# Side-chain changes in a minibinder against a DUF19 domain-containing protein

Target, the DUF19 domain-containing protein from Trichonephila inaurata madagascariensis: MQVIRRLDAVVVGIVSCDITCYDGEANICIKKFSKEVTSSMDDYCRDQIPLIKCISEAASKCKTTFVREAEEVYRIHTDSCTEGTELNKVVREHVDCITKATNGADCSVGEGNDLKDQTRDEDKCKDLRKGEICLYKKVKSECSRNAGVTFLRMYHPMVRLLRSICYARGHLQN

Starting binder, a 79-residue minibinder: MLLTLEKIISSVGFFSFLQLMFYFFIIDQGMQSSKNDPEMFKHFVKLKIRMYKFILKHTKNKENKKEIKKQIKKLKKEL

Backbone model:
Amino acid sequence: MQVIRRLDAVVVGIVSCDITCYDGEANICIKKFSKEVTSSMDDYCRDQIPLIKCISEAASKCKTTFVREAEEVYRIHTDSCTEGTELNKVVREHVDCITKATNGADCSVGEGNDLKDQTRDEDKCKDLRKGEICLYKKVKSECSRNAGVTFLRMYHPMVRLLRSICYARGHLQN
Amino acid sequence: MLLTLEKIISSVGFFSFLQLMFYFFIIDQGMQSSKNDPEMFKHFVKLKIRMYKFILKHTKNKENKKEIKKQIKKLKKEL
């Protein structure tokens, strides 16, 4: 039986116990599984999937509001990493053009994401969808409709997860 | 013209982009949550520096390189 937790931290700006639990577990995940930033799909699949799994388990253990979103990222990215799946094939087909199309994209992500000034978490959270839409349009325009869809299939679940964490922290509100 | 995190990250490969978006969100929260744990805080700072160094290595834009170098310098002060 799931205990429904009051989200007083969202209303008054105080972090709830489930997000505090998640922060501790996610920090352990990063310490245990973080690796060098990858440049290839094979390295991503070897190194990043275990981290995503750890984060999804942290979300579940701490009974967060974003368990489903975390598990979906794990499922979709594992599928993309599984040789012979339809998603694996379309990602391999489109990854080079997606990379070229997004390289140097002028997708300004809100005015609060200026590297010269400290970027606030609220501003990063608010601009996630704008950035996603901008990059999607760039990929669709410069590559193909199917490349744009493939980009979204891979990135949208992550945007949903990150936004759900933003809601849990009070950085986004309905 | 403002230089954004997503613009800098988009100068790398697609899988690097996915990884870096995930890391930047998680690491900034981890740095905040570990302010009172010097060893864990330093671990996150070092990880963020490594991520910026990766982006710097693959970025051709001179203005972006300048800003990335400034961010690395600021982070090193936190160690």

The site is largely helical. Binder helix 2 lies along a hydrophobic surface that includes target Y44, L51, V95, Y155 and M158, bordered by charged K124 and R169. Helix 1 meets the target loop around D106, and helix 3 sits near target I30 and V37.

All structures and binding outcomes here are computed, not measured. Each round changes the baseline, the best design so far, which is initially the starting binder.

## Round 1: S16->T + Y23->I + R50->K

Predicted binding after S16->T + Y23->I + R50->K is on par with the baseline, which stays. Binder T16 keeps the hydrogen bond to the target T38 backbone, and K50 keeps the salt bridge to target E36. I23 retains only target L51 among the tyrosine's partners, but K50 now bonds to the target K35 backbone, perhaps compensating.

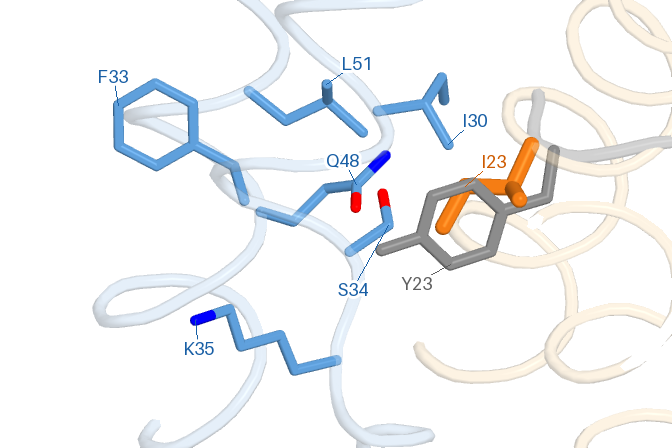
Y23->I near target I30, S34, K35 and L51, with the old side chain gray, the new one orange and target residues blue. The close-ups each come from a single predicted structure, whose polar contacts are dashed; the text goes by what most predictions agree on, which may be fewer bonds.

## Round 2: F15->L + Q19->L + F54->V

Compared with the baseline, the binder carrying F15->L + Q19->L + F54->V shows a predicted loss of affinity and is set aside. The smaller L15 no longer reaches target V91 and V95, and L19 cannot form the glutamine's hydrogen bonds to target T38 and Q48. Either loss could matter, and the pose also shifts. V54 still touches target V37.

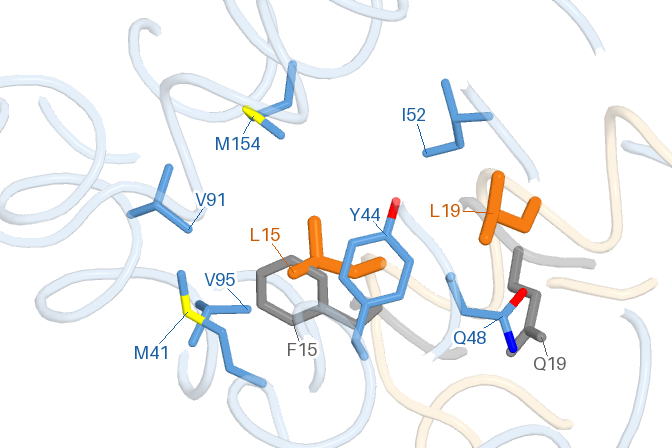
Q19->L and F15->L among target M41, Y44, Q48, V91 and V95.

## Round 3: S33->T + E67->M

In the model, S33->T + E67->M does not appreciably alter the association, so the baseline stands. Binder T33, like serine, touches target D23 and hydrogen-bonds to target N27. M67 gives up the contact with target K116, which appears dispensable.

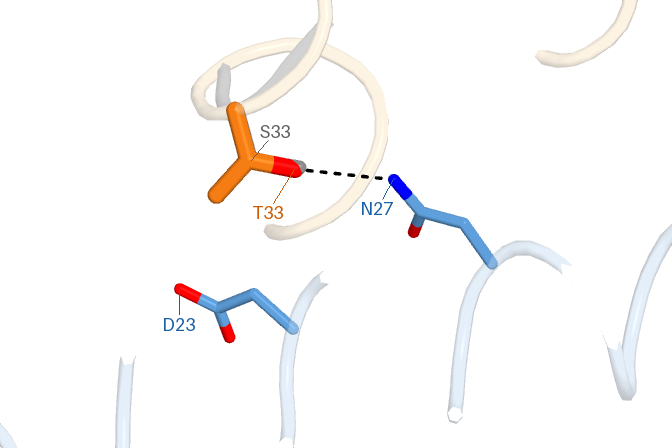
S33->T beside target D23 and N27.

## Round 4: L2->R + I8->R

Computationally, the binder carrying L2->R + I8->R binds comparably to the baseline and does not replace it. R2 trades packing on target E111 and D114 for a salt bridge to target D127, while R8 loses the packing on target L115. These effects may offset each other.

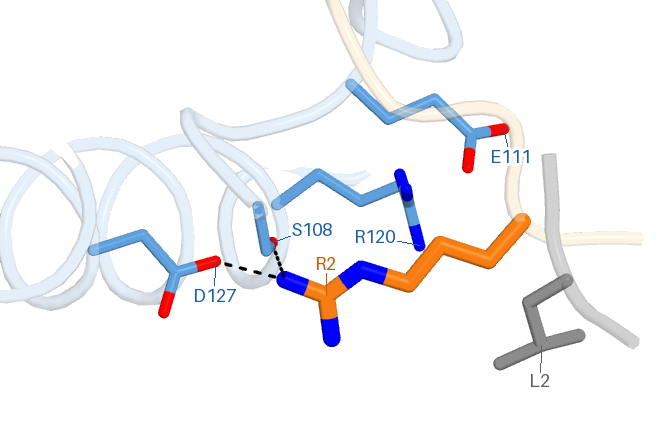
L2->R near target E111 and D127, with the old binder overlaid on the new pose.

## Round 5: S11->G + Q29->E + S33->T

S11->G + Q29->E + S33->T seems to leave predicted complex formation unaffected and is not retained. Binder E29 replaces a hydrogen bond to target R169 with a salt bridge, possibly an even trade once the cost of desolvating a charge is paid. Loop position 11 only grazes the target, and T33 again mimics serine.

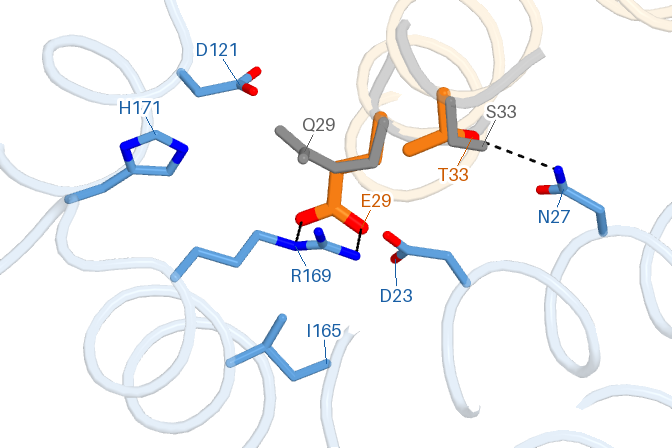
Q29->E and S33->T with target R169, D23 and N27.

## Round 6: S10->G + F17->Y

Introducing S10->G + F17->Y gives a decline in predicted binding, and both are dropped. Binder G10 loses serine's packing and hydrogen bond with target T102. Y17 still rests on target L135 and Y155 but brings a hydroxyl into largely nonpolar surroundings. Either could be responsible.

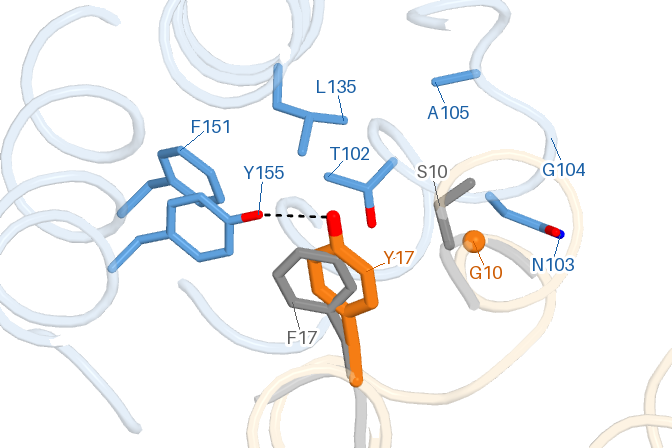
S10->G and F17->Y near target T102, G104, L135 and Y155.

## Round 7: F15->R + D28->Y + S34->N

Predicted binding after F15->R + D28->Y + S34->N is far worse than that of the baseline, which stays. R15 makes only glancing contacts where phenylalanine packed against target M41, Y44, V91 and V95, a pocket probably ill suited to a charge. Y28 also forfeits the salt bridge to target K124, and the pose shifts. A new hydrogen bond from binder N34 to target N27 evidently cannot compensate.

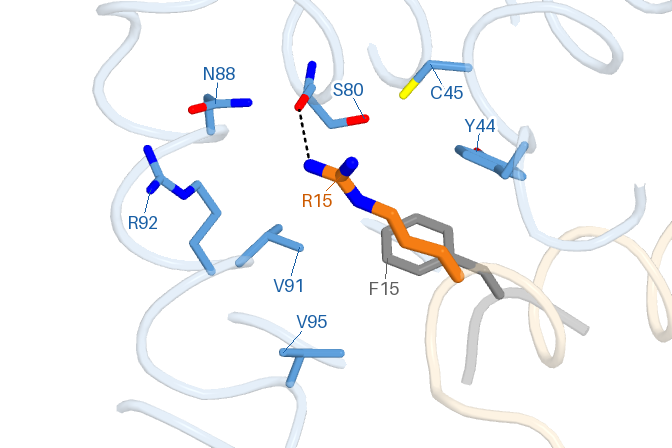
F15->R among target Y44, N88, V91, R92 and V95.

## Round 8: L20->M + M40->Q

Against the baseline, the binder carrying L20->M + M40->Q loses predicted affinity and is discarded. M20 preserves the contact with target V37, but the more polar Q40 leaves target K31 and only brushes target N27. Binder F44 and R50 also lose interactions with target I30 and E36, suggesting that helix 3 is less well seated.

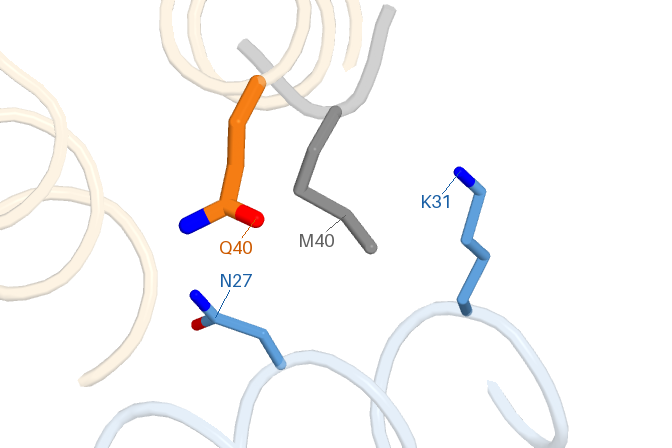
M40->Q beside target N27 and K31.

## Round 9: L18->F + Y23->W

L18->F + Y23->W weakens the modelled association, so the baseline stands. Binder F18 reaches target H77 but leaves target M158. W23 hydrogen-bonds to target Q48 instead of the K35 backbone, and binder R50 loses its salt bridge. The larger rings may fit less well, though the contacts do not single out either.

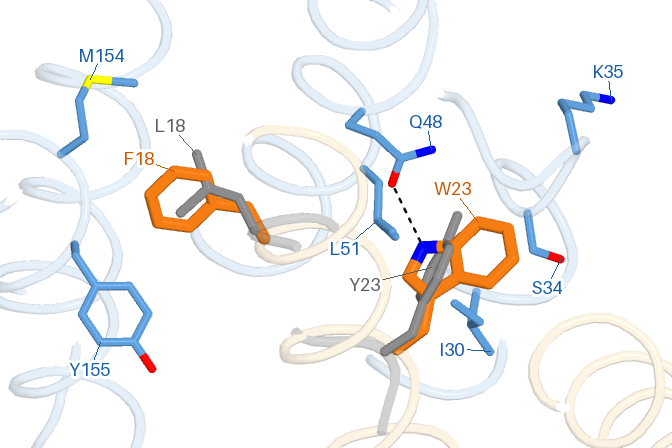
Y23->W and L18->F with target S34, Q48, L51, M154 and Y155.

## Round 10: T4->Y + G13->S

Computationally, the binder carrying T4->Y + G13->S binds more favorably than the baseline and replaces it. The direct contacts explain little: Y4 keeps only target S108, and S13 just skims target S39 and T99. The gain may come from a repositioned N-terminus, since binder M1 now meets target D114 and L115, and binder L3 packs on target D127.

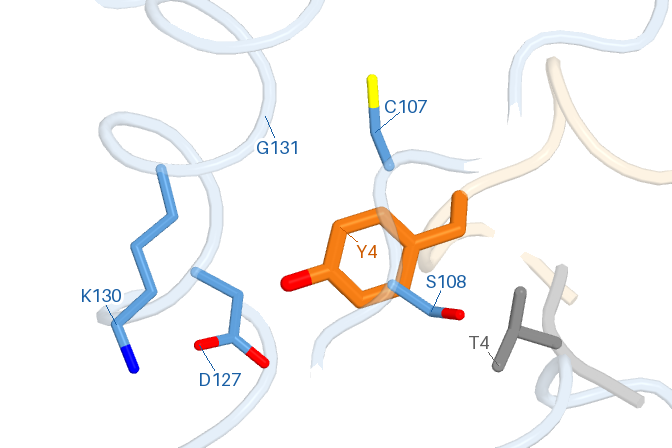
T4->Y near target C107, S108 and D127, with the old binder overlaid on the new pose.

## Round 11: I8->R + F22->L

Relative to the new baseline, I8->R + F22->L seems to disfavor predicted complex formation and is not kept. R8 gains a salt bridge to target D114, while L22 retains target M158 but falls short of target L51 and I55. Because R8 was tolerated in round 4, albeit in another background, the lost ring is the likelier cause.

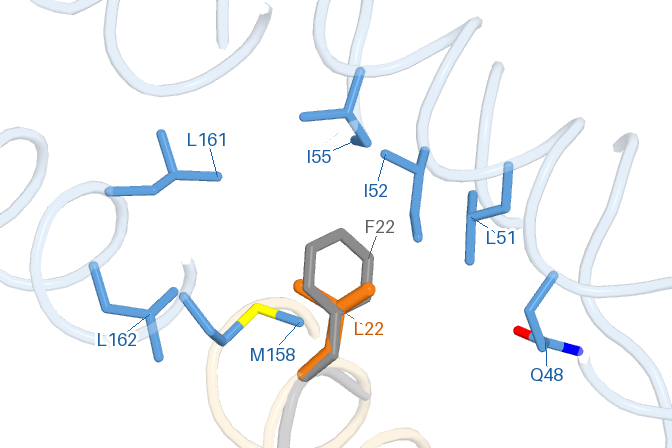
F22->L among target L51, I55, M158 and L162.

## Round 12: E6->I + S11->G + L47->K

Introducing E6->I + S11->G + L47->K improves predicted binding, and all three enter the baseline. Binder I6 keeps the packing on target A105 and L135 without placing a charge there. K47 hydrogen-bonds to target S34 and packs on target I30, while G11 preserves a backbone hydrogen bond to target N103. Binder L2 also settles on target D127 and L128. No single change can be credited.

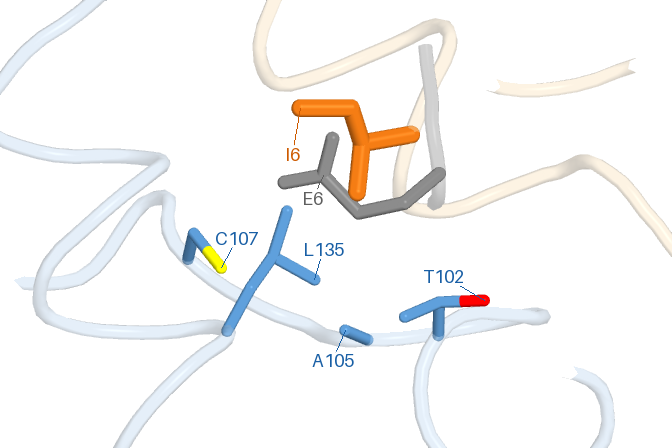
E6->I beside target A105, C107 and L135.

## Round 13: M21->V + H43->F

Predicted binding after M21->V + H43->F matches that of the baseline, which stays. The shorter V21 still touches target Y155 and M158. F43 adds target I30 to its contact with target K31, but binder K47 loses I30, so packing seems merely redistributed.

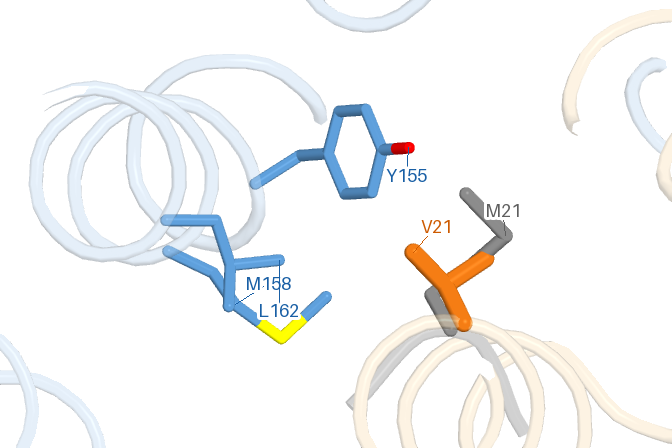
M21->V against target Y155, M158 and L162.

## Round 14: L3->A + F25->I + K47->E

Compared with the baseline, the binder carrying L3->A + F25->I + K47->E shows a large predicted loss of affinity and is set aside. A3 no longer packs on target C107 and D127, I25 loses target K124, and binder L2 leaves target D127 and L128. Reduced packing in this region is a plausible cause. E47 keeps lysine's contacts, although its reversed charge near target E36 could contribute.

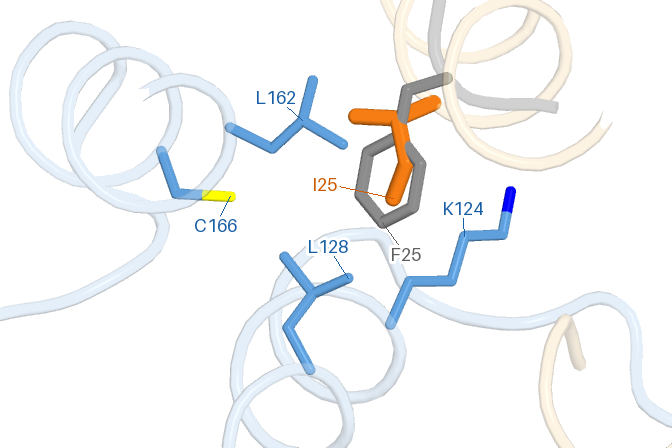
F25->I among target K124, L128, L162 and C166.

## Round 15: S16->T + D28->S

S16->T + D28->S weakens the modelled association, and neither is carried forward. T16 keeps its hydrogen bond to target T38, as in the neutral round 1. Suspicion therefore falls on binder S28, which is uncharged and cannot form the salt bridge to target K124.

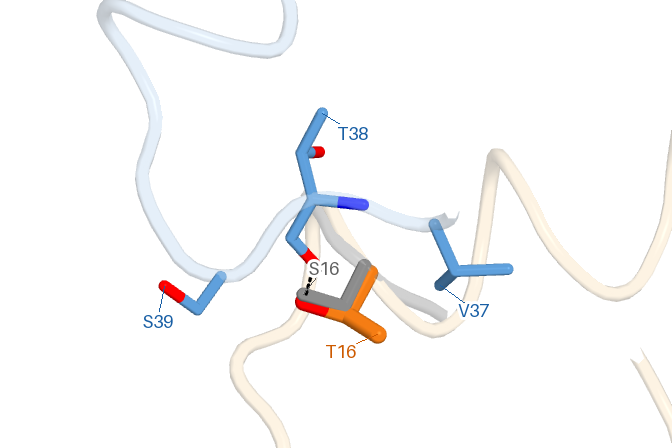
S16->T beside target V37, T38 and S39.

## Round 16: F14->Y + L18->N

Computationally, the binder carrying F14->Y + L18->N binds less favorably than the baseline, which stays. Y14 retains most of phenylalanine's partners but loses target M154, and N18 makes only faint contact with target Y44 and Y155. Both put polar groups against a hydrophobic surface, probably at a desolvation cost.

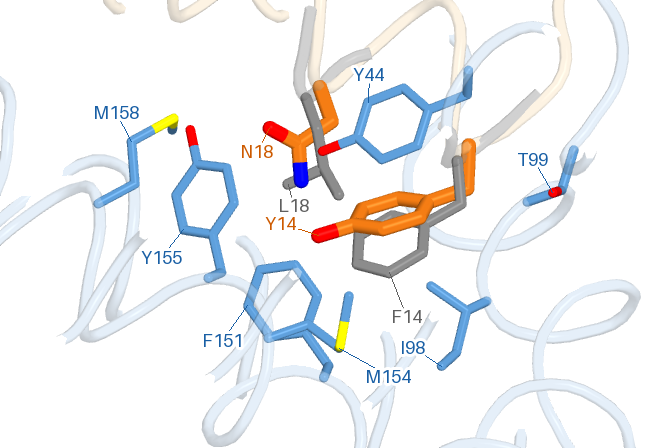
F14->Y and L18->N among target Y44, I98, F151, M154 and Y155.

## Round 17: L2->N + K47->W

L2->N + K47->W seems to leave predicted complex formation unchanged and is not retained. N2 keeps leucine's contacts with target D127 and L128. W47 packs on target I30 and K35 without the hydrogen bond to target S34, suggesting that this bond is replaceable.

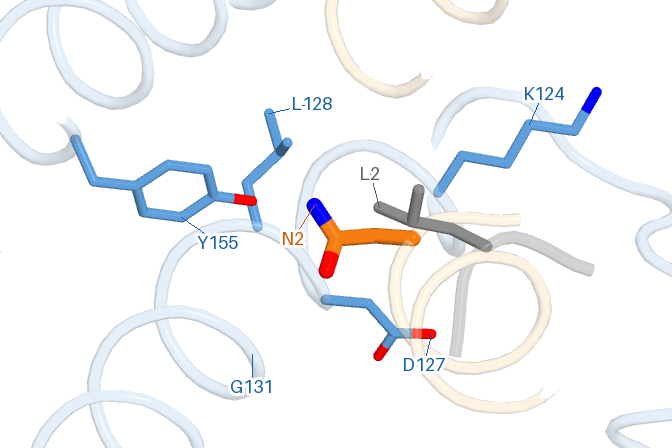
L2->N near target K124, D127 and L128.

## The best design and what the target favors

The best design comes from round 12 and carries T4->Y + E6->I + S11->G + G13->S + L47->K. It is predicted to bind far better than the starting binder, with a confidently modelled interface.

Final binder: MLLYLIKIISGVSFFSFLQLMFYFFIIDQGMQSSKNDPEMFKHFVKKKIRMYKFILKHTKNKENKKEIKKQIKKLKKEL

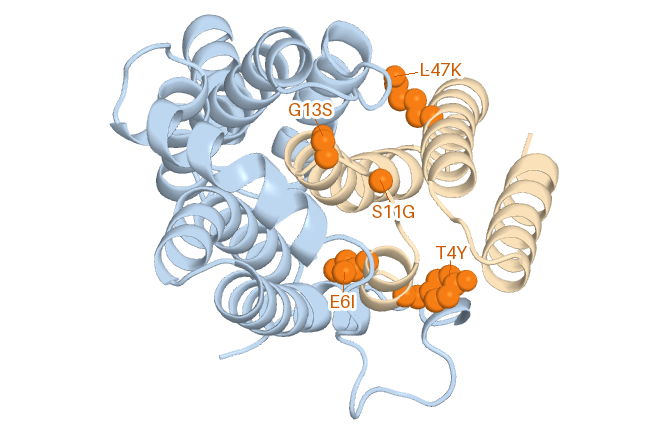
The final complex, with the target pale blue, the binder pale orange and side chains that differ from the start as orange spheres.

Because changes came in groups, preferences at single positions are inferences. The predictions favor a hydrophobic core on binder helix 2: phenylalanines at 14, 15, 17, 22 and 25, with leucine at 18. These cover target Y44, L51, V95, F151, Y155, M158 and L162.

Around that core, they favor polar partners: binder Q19 for target T38 and Q48, D28 for target K124, and a small hydroxyl side chain at 16 for the T38 backbone. Toward the N-terminus, the favored combination has leucine at 3, tyrosine at 4, isoleucine at 6 and serine at 10 and 13. On helix 3, methionine is favored at 40, and lysine or tryptophan at 47. Binder positions 2, 21, 29, 33, 43 and 67 appear tolerant of the substitutions tried.

The predictions argue against shrinking the core phenylalanines, adding charge or polarity to the core, enlarging positions 18 and 23 together, and removing the negative charge at 28.